Reading side chains at a nanobody–toxin interface

The target was a RelE/ParE family toxin from a type II toxin-antitoxin system of Bacteroidota, possibly a single domain of the protein.

Target sequence: MELKIFWSQLAEDQLIDIFQAGVKIAKKIVTDIVDKTIDIDKNPKIGQTEELLKDRKQEFRYLVSSNYKIIYYINLETQRIVIANVFDTRQNPEKLSETK

The site was mostly helical. It included the target's polar Q9, E12 and D13, its nonpolar L15, I16, F19 and V23, and a stretch from K27 to I38, with I5 and W7 contributed by a strand. The binder was a nanobody, numbered here sequentially along the chain and not by an antibody scheme.

Starting nanobody: QVQLVESGGGLVQAGGSLRLSCAASGFTVSSRNMHWYRQAPGKEREWVAAILRYNGRTHYADSVKGRFTISRDNAKNTVYLQMNSLKPEDTAVYYCNVFFLYETSPVDFYWGQGTQVTVSA

Here is the predicted structure of the unmutated complex.
Amino acid sequence: MELKIFWSQLAEDQLIDIFQAGVKIAKKIVTDIVDKTIDIDKNPKIGQTEELLKDRKQEFRYLVSSNYKIIYYINLETQRIVIANVFDTRQNPEKLSETK
Amino acid sequence: QVQLVESGGGLVQAGGSLRLSCAASGFTVSSRNMHWYRQAPGKEREWVAAILRYNGRTHYADSVKGRFTISRDNAKNTVYLQMNSLKPEDTAVYYCNVFFLYETSPVDFYWGQGTQVTVSA
């Protein structure tokens, strides 16, 4: 089974604050985030369960890159690793509920 | 092939206005977050504005809030930057930018060639 990484609109939109930091910094941060997602294809359960979203049917997991939680789940129907949110942990954790 | 072509720059006196255009090809502007950056001589390229693909929400650097407006015309596949109340410190080459996330490739930034904006006192 080959899984493809798919970035949700929310996850891409959450990158907006990173771009404010400048071109070189933004590229490094986003590259580090993408590099963290590489191993999910080989081991979909590599991330920790996201307890704030445990009641969701997607079974959200996360990886950490710097200040960011990379929230993901596996959609077997579409054969995708869905990057559902790139959450800046410096903001209110209750905003994690906007993850779809 | 992704291409971005900026236009609309020029020389303008302080307090004046310009509208920049970014014509895109190789992708649909509504399918990606689109950005404007600028680069003054001797400085690093700085972010100016963005328009988000999902909801069309706009974001601005503090230095341009209230003066600049980003927009898009999906039928023309073009992004605009309306710049009002221009100041000499807005003098820069302005670049349109799109950012692609690829599942197997390095993260790619695509830039146009830029359009010069010069604001005289």
């Amino acid at each position: 089974m080959e899984l493809k990484i798919f970035w949700s609109q929310l996850a891409e939109d959450q990158l907006i604050d990173i771009f404010q930091a400048g071109v070189k910094i933004a590229k490094k941060i986003v590259t580090d985030i993408v590099d963290k997602t590489i191993d999910i294809d080989k081991n979909p359960k590599i991330g920790q369960t996201e307890e704030l979203l445990k009641d969701r049917k997607q079974e959200f997991r996360y990886l950490v890159s710097s200040n960011y939680k990379i929230i993901y789940y596996i959609n077997l129907e579409t054969q995708r690793i869905v990057i559902a949110n790139v959450f800046d942990t410096r903001q209110n954790p209750e905003k994690l509920s906007e993850t779809k | 092939q992704v291409q971005l072509v900026e236009s609309g720059g020029g020389l303008v006196q302080a307090g004046g206005s310009l509208r920049l255009s970014c014509a895109a090809s190789g992708f649909t502007v509504s399918s990606r977050n689109m950005h404007w950056y600028r680069q003054a001589p001797g400085k690093e390229r700085e972010w100016v504005a963005a328009i988000l693909r999902y909801n069309g929400r706009t974001h601005y650097a503090d230095s341009v809030k209230g003066r600049f407006t980003i927009s898009r015309d999906n039928a023309k596949n073009t992004v605009y930057l309306q710049m009002n109340s221009l100041k000499p410190e807005d003098t820069a080459v302005y670049y349109c930018n799109v950012f692609f996330l690829y599942e197997t490739s390095p993260v790619d930034f695509y830039w146009g060639q830029g359009t010069q904006v010069t604001v005289s006192a």

All structures and binding outcomes here were predicted by computer, and none was measured. Each variant was built on the baseline, the best design up to that point, and compared with it.

The first variant was H35W/H59V. The binder's H35, in CDR1, lay against target F19, and its H59, in CDR2, against target I16. The calculation strongly disfavored the pair and gave no reliable pose. Tryptophan may have crowded F19, but the two substitutions could not be judged separately.

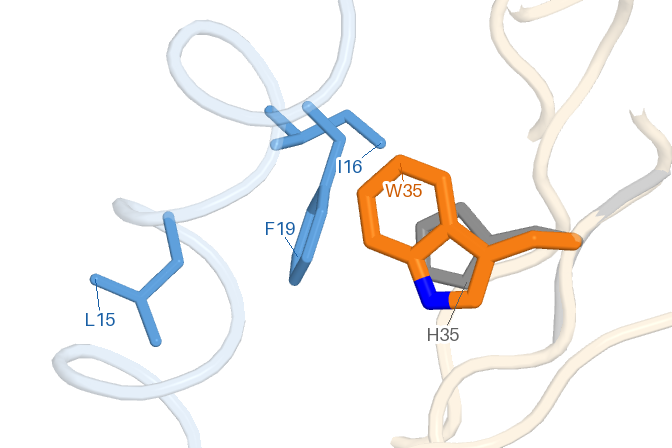
H35W laid onto the earlier pose near target L15, I16 and F19, with the old side chain gray, the new one orange and target residues blue. The close-ups each come from a single predicted structure, whose polar contacts are dashed; the text counts only contacts that most of the models share.

L101F/E103F changed CDR3, where L101 touched the target's W7, E12 and L15, and E103 touched its K4. This variant was heavily disfavored, and its placement was uncertain. Either the added aromatic bulk or the loss of an acid near a lysine could have been responsible.

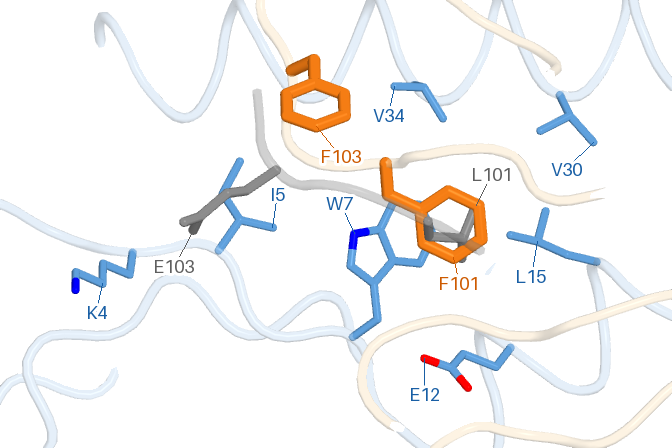
L101F/E103F with target K4, W7, E12 and L15.

In N33E/F109Y, the CDR1 asparagine had hydrogen-bonded to target D13 and the backbone of E12, while the CDR3 phenylalanine had rested on target F19 and K27. The calculation disfavored the combination. No dependable structure emerged, although a glutamate beside two target acids suggested repulsion as one possible cause.

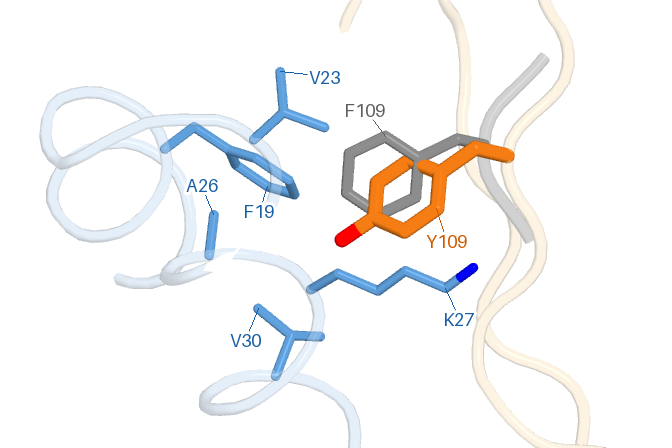
F109Y with target F19, V23 and K27.

L52R/V107L replaced a CDR2 leucine that contacted target D13 and I16 and a CDR3 valine that contacted target V30 and V34. It was disfavored. Both new side chains were longer and may have fitted poorly, but the pose was too uncertain to tell.

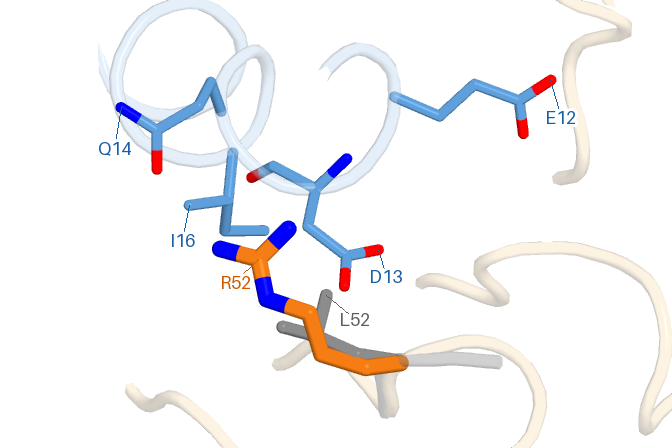
L52R laid onto the earlier pose near target E12, D13 and I16.

A50I enlarged a CDR2 alanine that sat against target I16. The calculation came out strongly against it, without settling on a binding mode. Isoleucine is chemically a good partner for another isoleucine, so lack of room was the likelier problem.

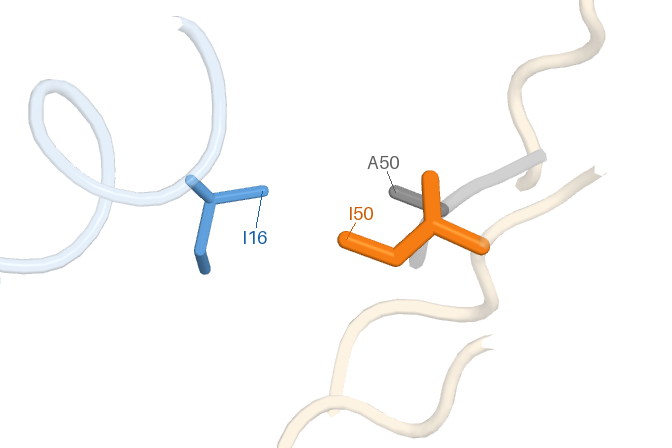
A50I with target I16.

F109L removed the CDR3 ring that lay on target F19 and K27. This substitution was strongly disfavored and left no trustworthy pose. Since leucine is also nonpolar, the result suggested that the broad, flat shape of phenylalanine mattered.

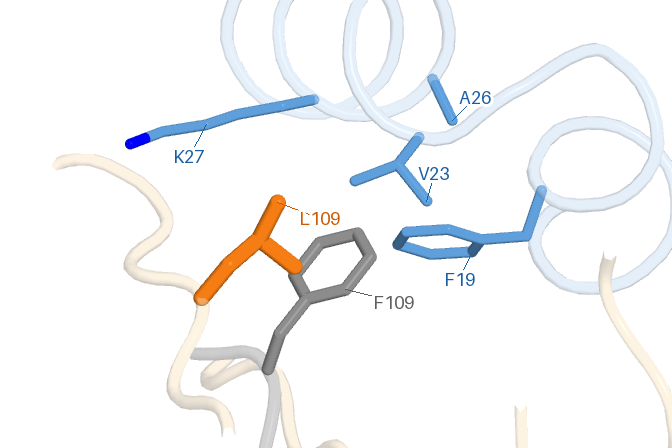
F109L with target F19, V23 and K27.

R53Y altered a CDR2 arginine that formed a salt bridge with target E12, hydrogen-bonded to the backbone of W7 and touched Q9. The calculation sharply disfavored it and could not place the binder reliably. Tyrosine lacks a positive charge, and losing the pairing with E12 was a plausible cause.

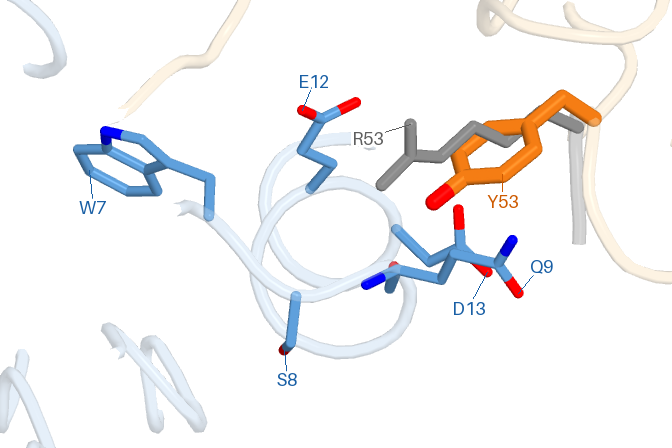
R53Y laid onto the earlier pose near target W7, Q9 and E12.

Y54K/E103V came next. In CDR2, Y54 touched target Q9 and hydrogen-bonded to target K100, while E103 in CDR3 lay against target K4. The pair was disfavored. With no credible pose and two simultaneous changes, the cause remained open.

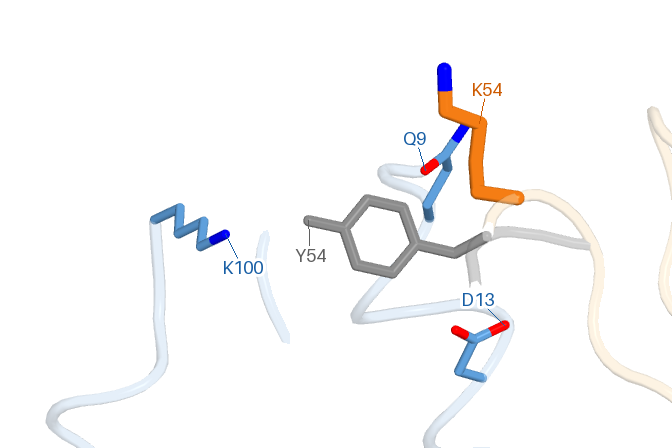
Y54K laid onto the earlier pose near target Q9, D13 and K100.

F99V shortened a CDR3 side chain that pressed on target F19. It was strongly favored by the calculation and became the baseline. Valine still touched F19, while binder N33 gained a hydrogen bond to target E12, and binder Y54 gained one to the backbone of target W7 along with contact to S8. The smaller residue probably let the binder seat itself better, with effects reaching the other loops.

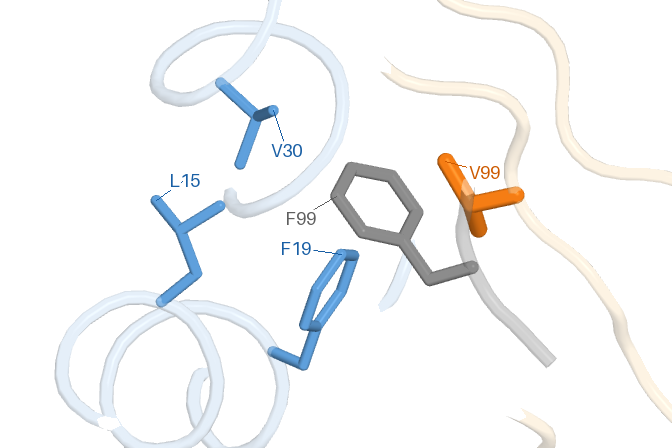
F99V with target L15, F19 and V30.

On this new baseline, V107E put an acid in CDR3 where valine touched target V30 and V34 and hydrogen-bonded through its backbone to T31. The calculation strongly disfavored it, and no clear pose remained. Burying a carboxylate against nonpolar side chains would be expected to be costly.

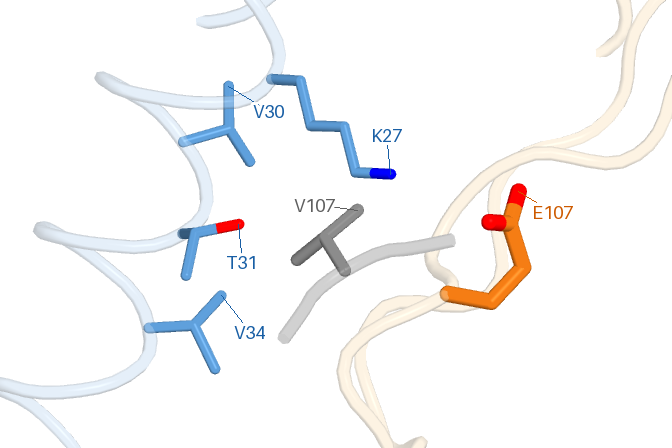
V107E laid onto the earlier pose near target V30, T31 and V34.

L52R was then tried alone, the CDR2 leucine now lying against target E12, D13 and I16. It was disfavored by a wide margin. Arginine formed a salt bridge with D13 and touched Q9 and E12, but it left I16, and binder Y54 lost its contacts with target W7, S8 and Q9. The new charge pair apparently did not repay the lost packing.

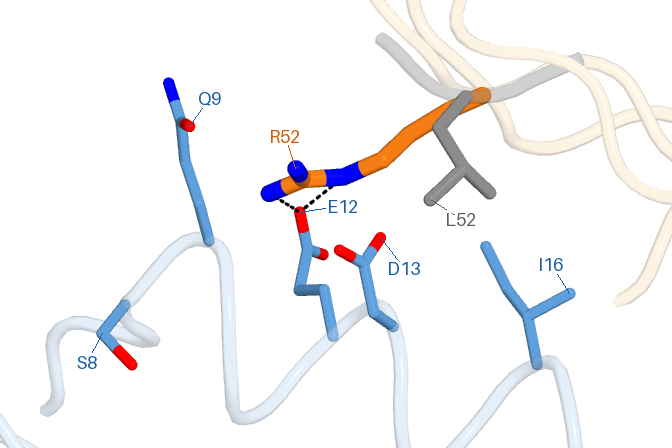
L52R with target Q9, E12, D13 and I16.

H59V was also tested alone, at a CDR2 histidine that now hydrogen-bonded to target D13 besides touching I16. The calculation disfavored it. Valine kept the I16 contact but could not make the hydrogen bond, and binder Y54 lost contact with target W7, S8 and E12. This position seemed to benefit from combining packing with a polar group.

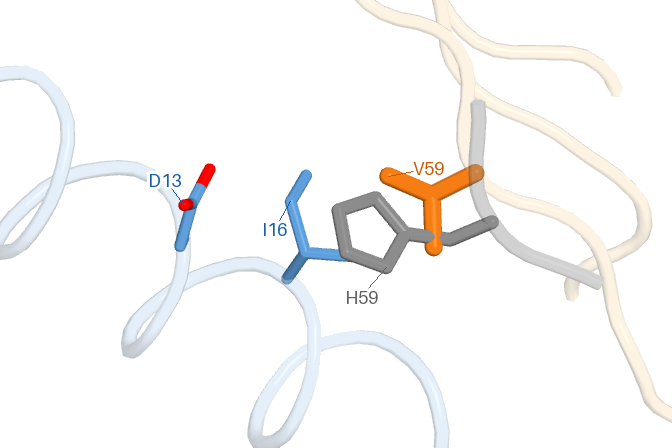
H59V with target D13 and I16.

R57M/F109E replaced a CDR2 arginine that touched target Q9 and formed a salt bridge with D13, and the CDR3 ring spanning target F19, V23 and K27. The variant was strongly disfavored, with no dependable pose. Removing a charge pair and putting an acid on a largely nonpolar surface could each have contributed.

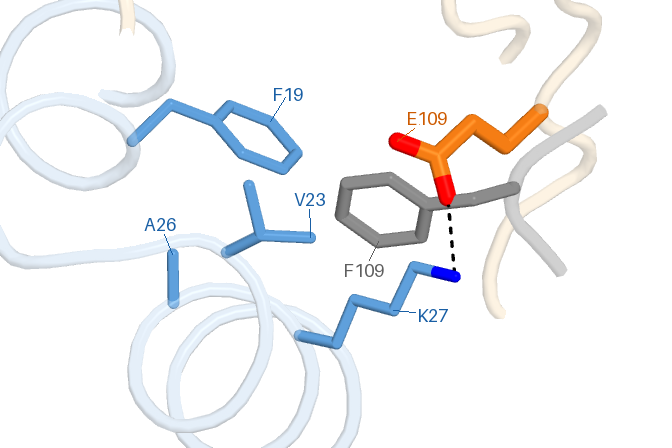
F109E with target F19, V23 and K27.

R53I returned to the CDR2 arginine that paired with target E12 and bonded to the backbone of W7. The calculation weighed heavily against it. Isoleucine made no persistent contact with the target, and binder L52 lost its contact with target D13. As with tyrosine, an uncharged residue seemed unable to replace the link to E12.

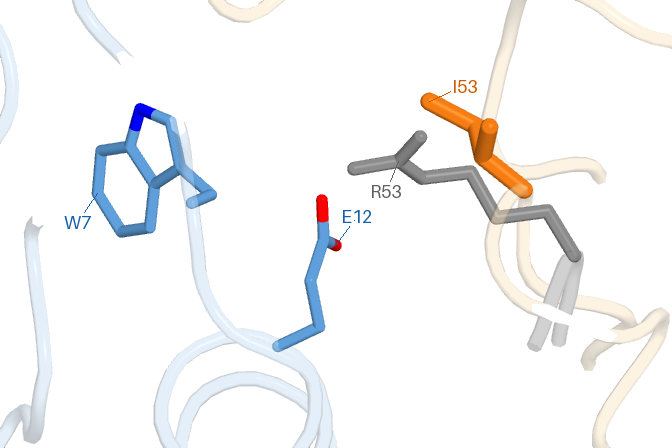
R53I with target W7 and E12.

V99F/S105G restored phenylalanine where valine touched target F19 and removed a CDR3 serine that hydrogen-bonded to target D35. It was strongly disfavored and could not be positioned with confidence. The reversal of F99V might have explained this by itself, so the value of the serine stayed unknown.

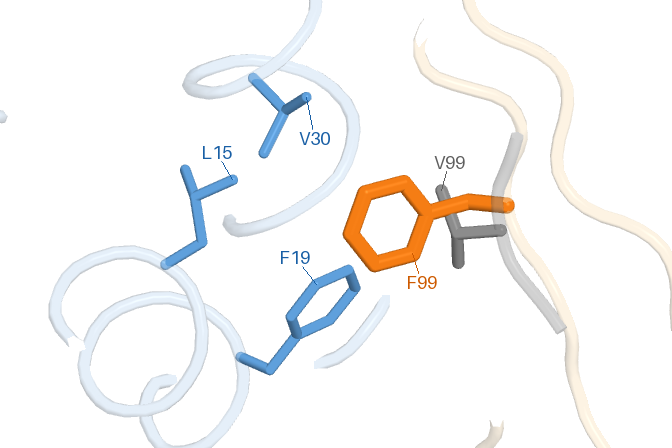
V99F with target L15, F19 and V30.

L101I/Y102G changed adjacent CDR3 residues, the leucine touching target L15 and the tyrosine target W7. The calculation was essentially indifferent, and the baseline was kept. Isoleucine now contacted W7, while glycine only grazed target V34. Isoleucine may have partly covered for the missing ring.

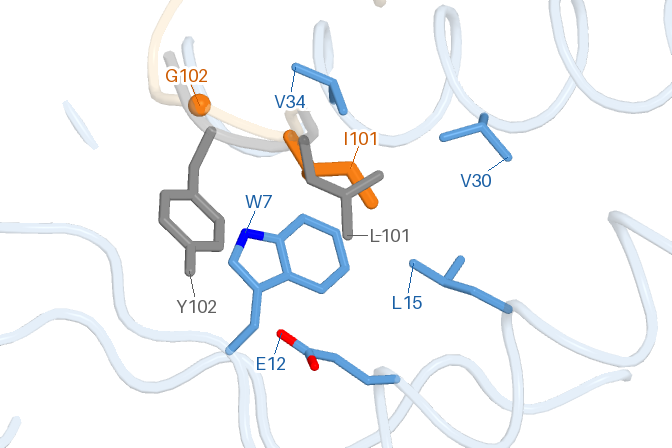
L101I/Y102G with target W7, L15 and V34.

In R57S/V107L, the CDR2 arginine had contacted target Q9 and paired with D13, and the CDR3 valine had met target V30, T31 and V34. The calculation strongly disfavored the pair. Serine and binder N55 hydrogen-bonded to Q9, but the salt bridge was gone. Leucine touched V30 and T31 without the V34 contact or the backbone hydrogen bond, and binder F109 lost target V23. Losses in either loop could have accounted for the result.

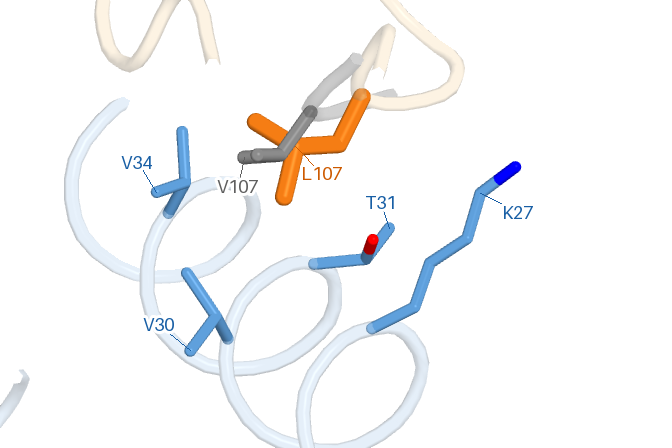
V107L with target K27, V30, T31 and V34.

R53K/Y54R changed neighbors in CDR2. R53 paired with target E12, both residues bonded to the backbone of target W7, and Y54 also touched S8, Q9 and E12. This variant was favored by the calculation and became the baseline. K53 kept the E12 salt bridge, whereas R54 had no lasting target contact. Binder N33, N55 and R57 gained contacts with target I16, Q9 and D13, respectively, while binder W47 lost I16 and L52 lost D13. Extra positive charge near the acidic patch or a small shift in seating may have helped, but neither substitution could be credited alone.

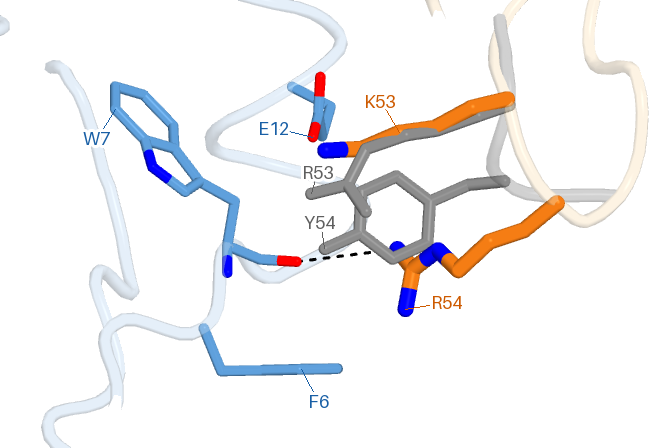
R53K/Y54R with target F6, W7 and E12, the old binder laid onto the new pose.

V99G removed the CDR3 side chain that contacted target F19. The calculation strongly disfavored it and found no convincing pose. Glycine probably left a gap or loosened the loop, so valine appeared to suit a space that phenylalanine overfilled.

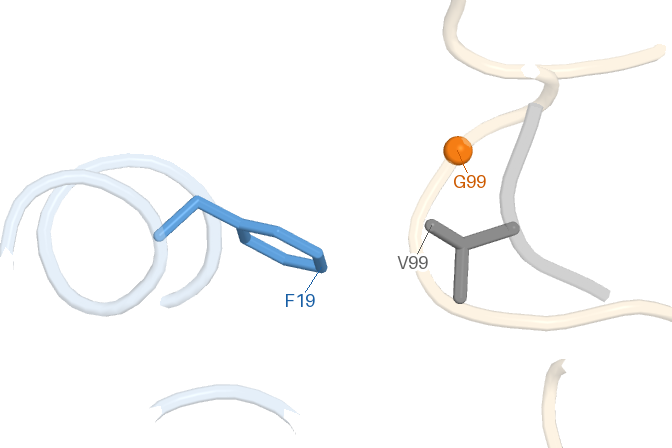
V99G laid onto the earlier pose near target F19.

The best design overall was therefore R53K/Y54R/F99V. The calculation strongly favored it over the starting nanobody and modelled its interface with confidence.

Final nanobody: QVQLVESGGGLVQAGGSLRLSCAASGFTVSSRNMHWYRQAPGKEREWVAAILKRNGRTHYADSVKGRFTISRDNAKNTVYLQMNSLKPEDTAVYYCNVVFLYETSPVDFYWGQGTQVTVSA

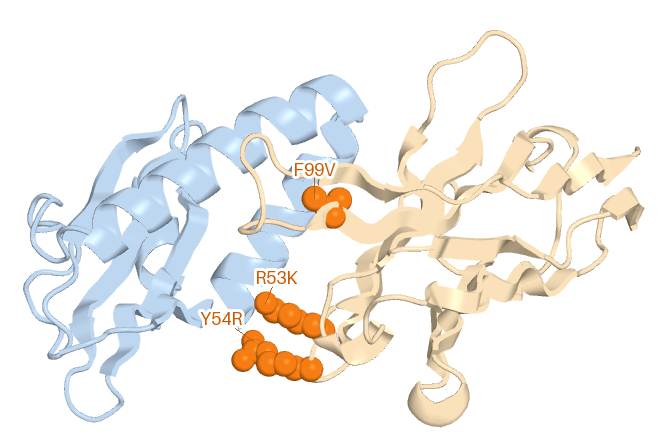
The final complex, with the target pale blue, the binder pale orange and side chains differing from the start as orange spheres.

Around the target's I16, F19 and V23, the predictions favored closely fitted, largely nonpolar side chains. On the binder this meant a small alanine at 50, leucine at 52, a compact valine at 99 and phenylalanine at 109, supported by H35 and the framework's Y37, W47 and W111. They also favored valine at binder position 107, against the target's V30 and T31. Binder positions 101 and 102 appeared more adaptable, though on the evidence of one paired variant.

At the target's acidic E12 and D13, the predictions favored positive charges and hydrogen-bonding groups: lysine or arginine at binder position 53 and histidine at 59, with N33 and R57 also engaged but never changed alone. The changes to avoid, by these predictions, were extra bulk at 50, either phenylalanine or glycine at 99, loss of the ring at 109, an acid at 107, an uncharged residue at 53, and trading the packing of L52 for another salt bridge.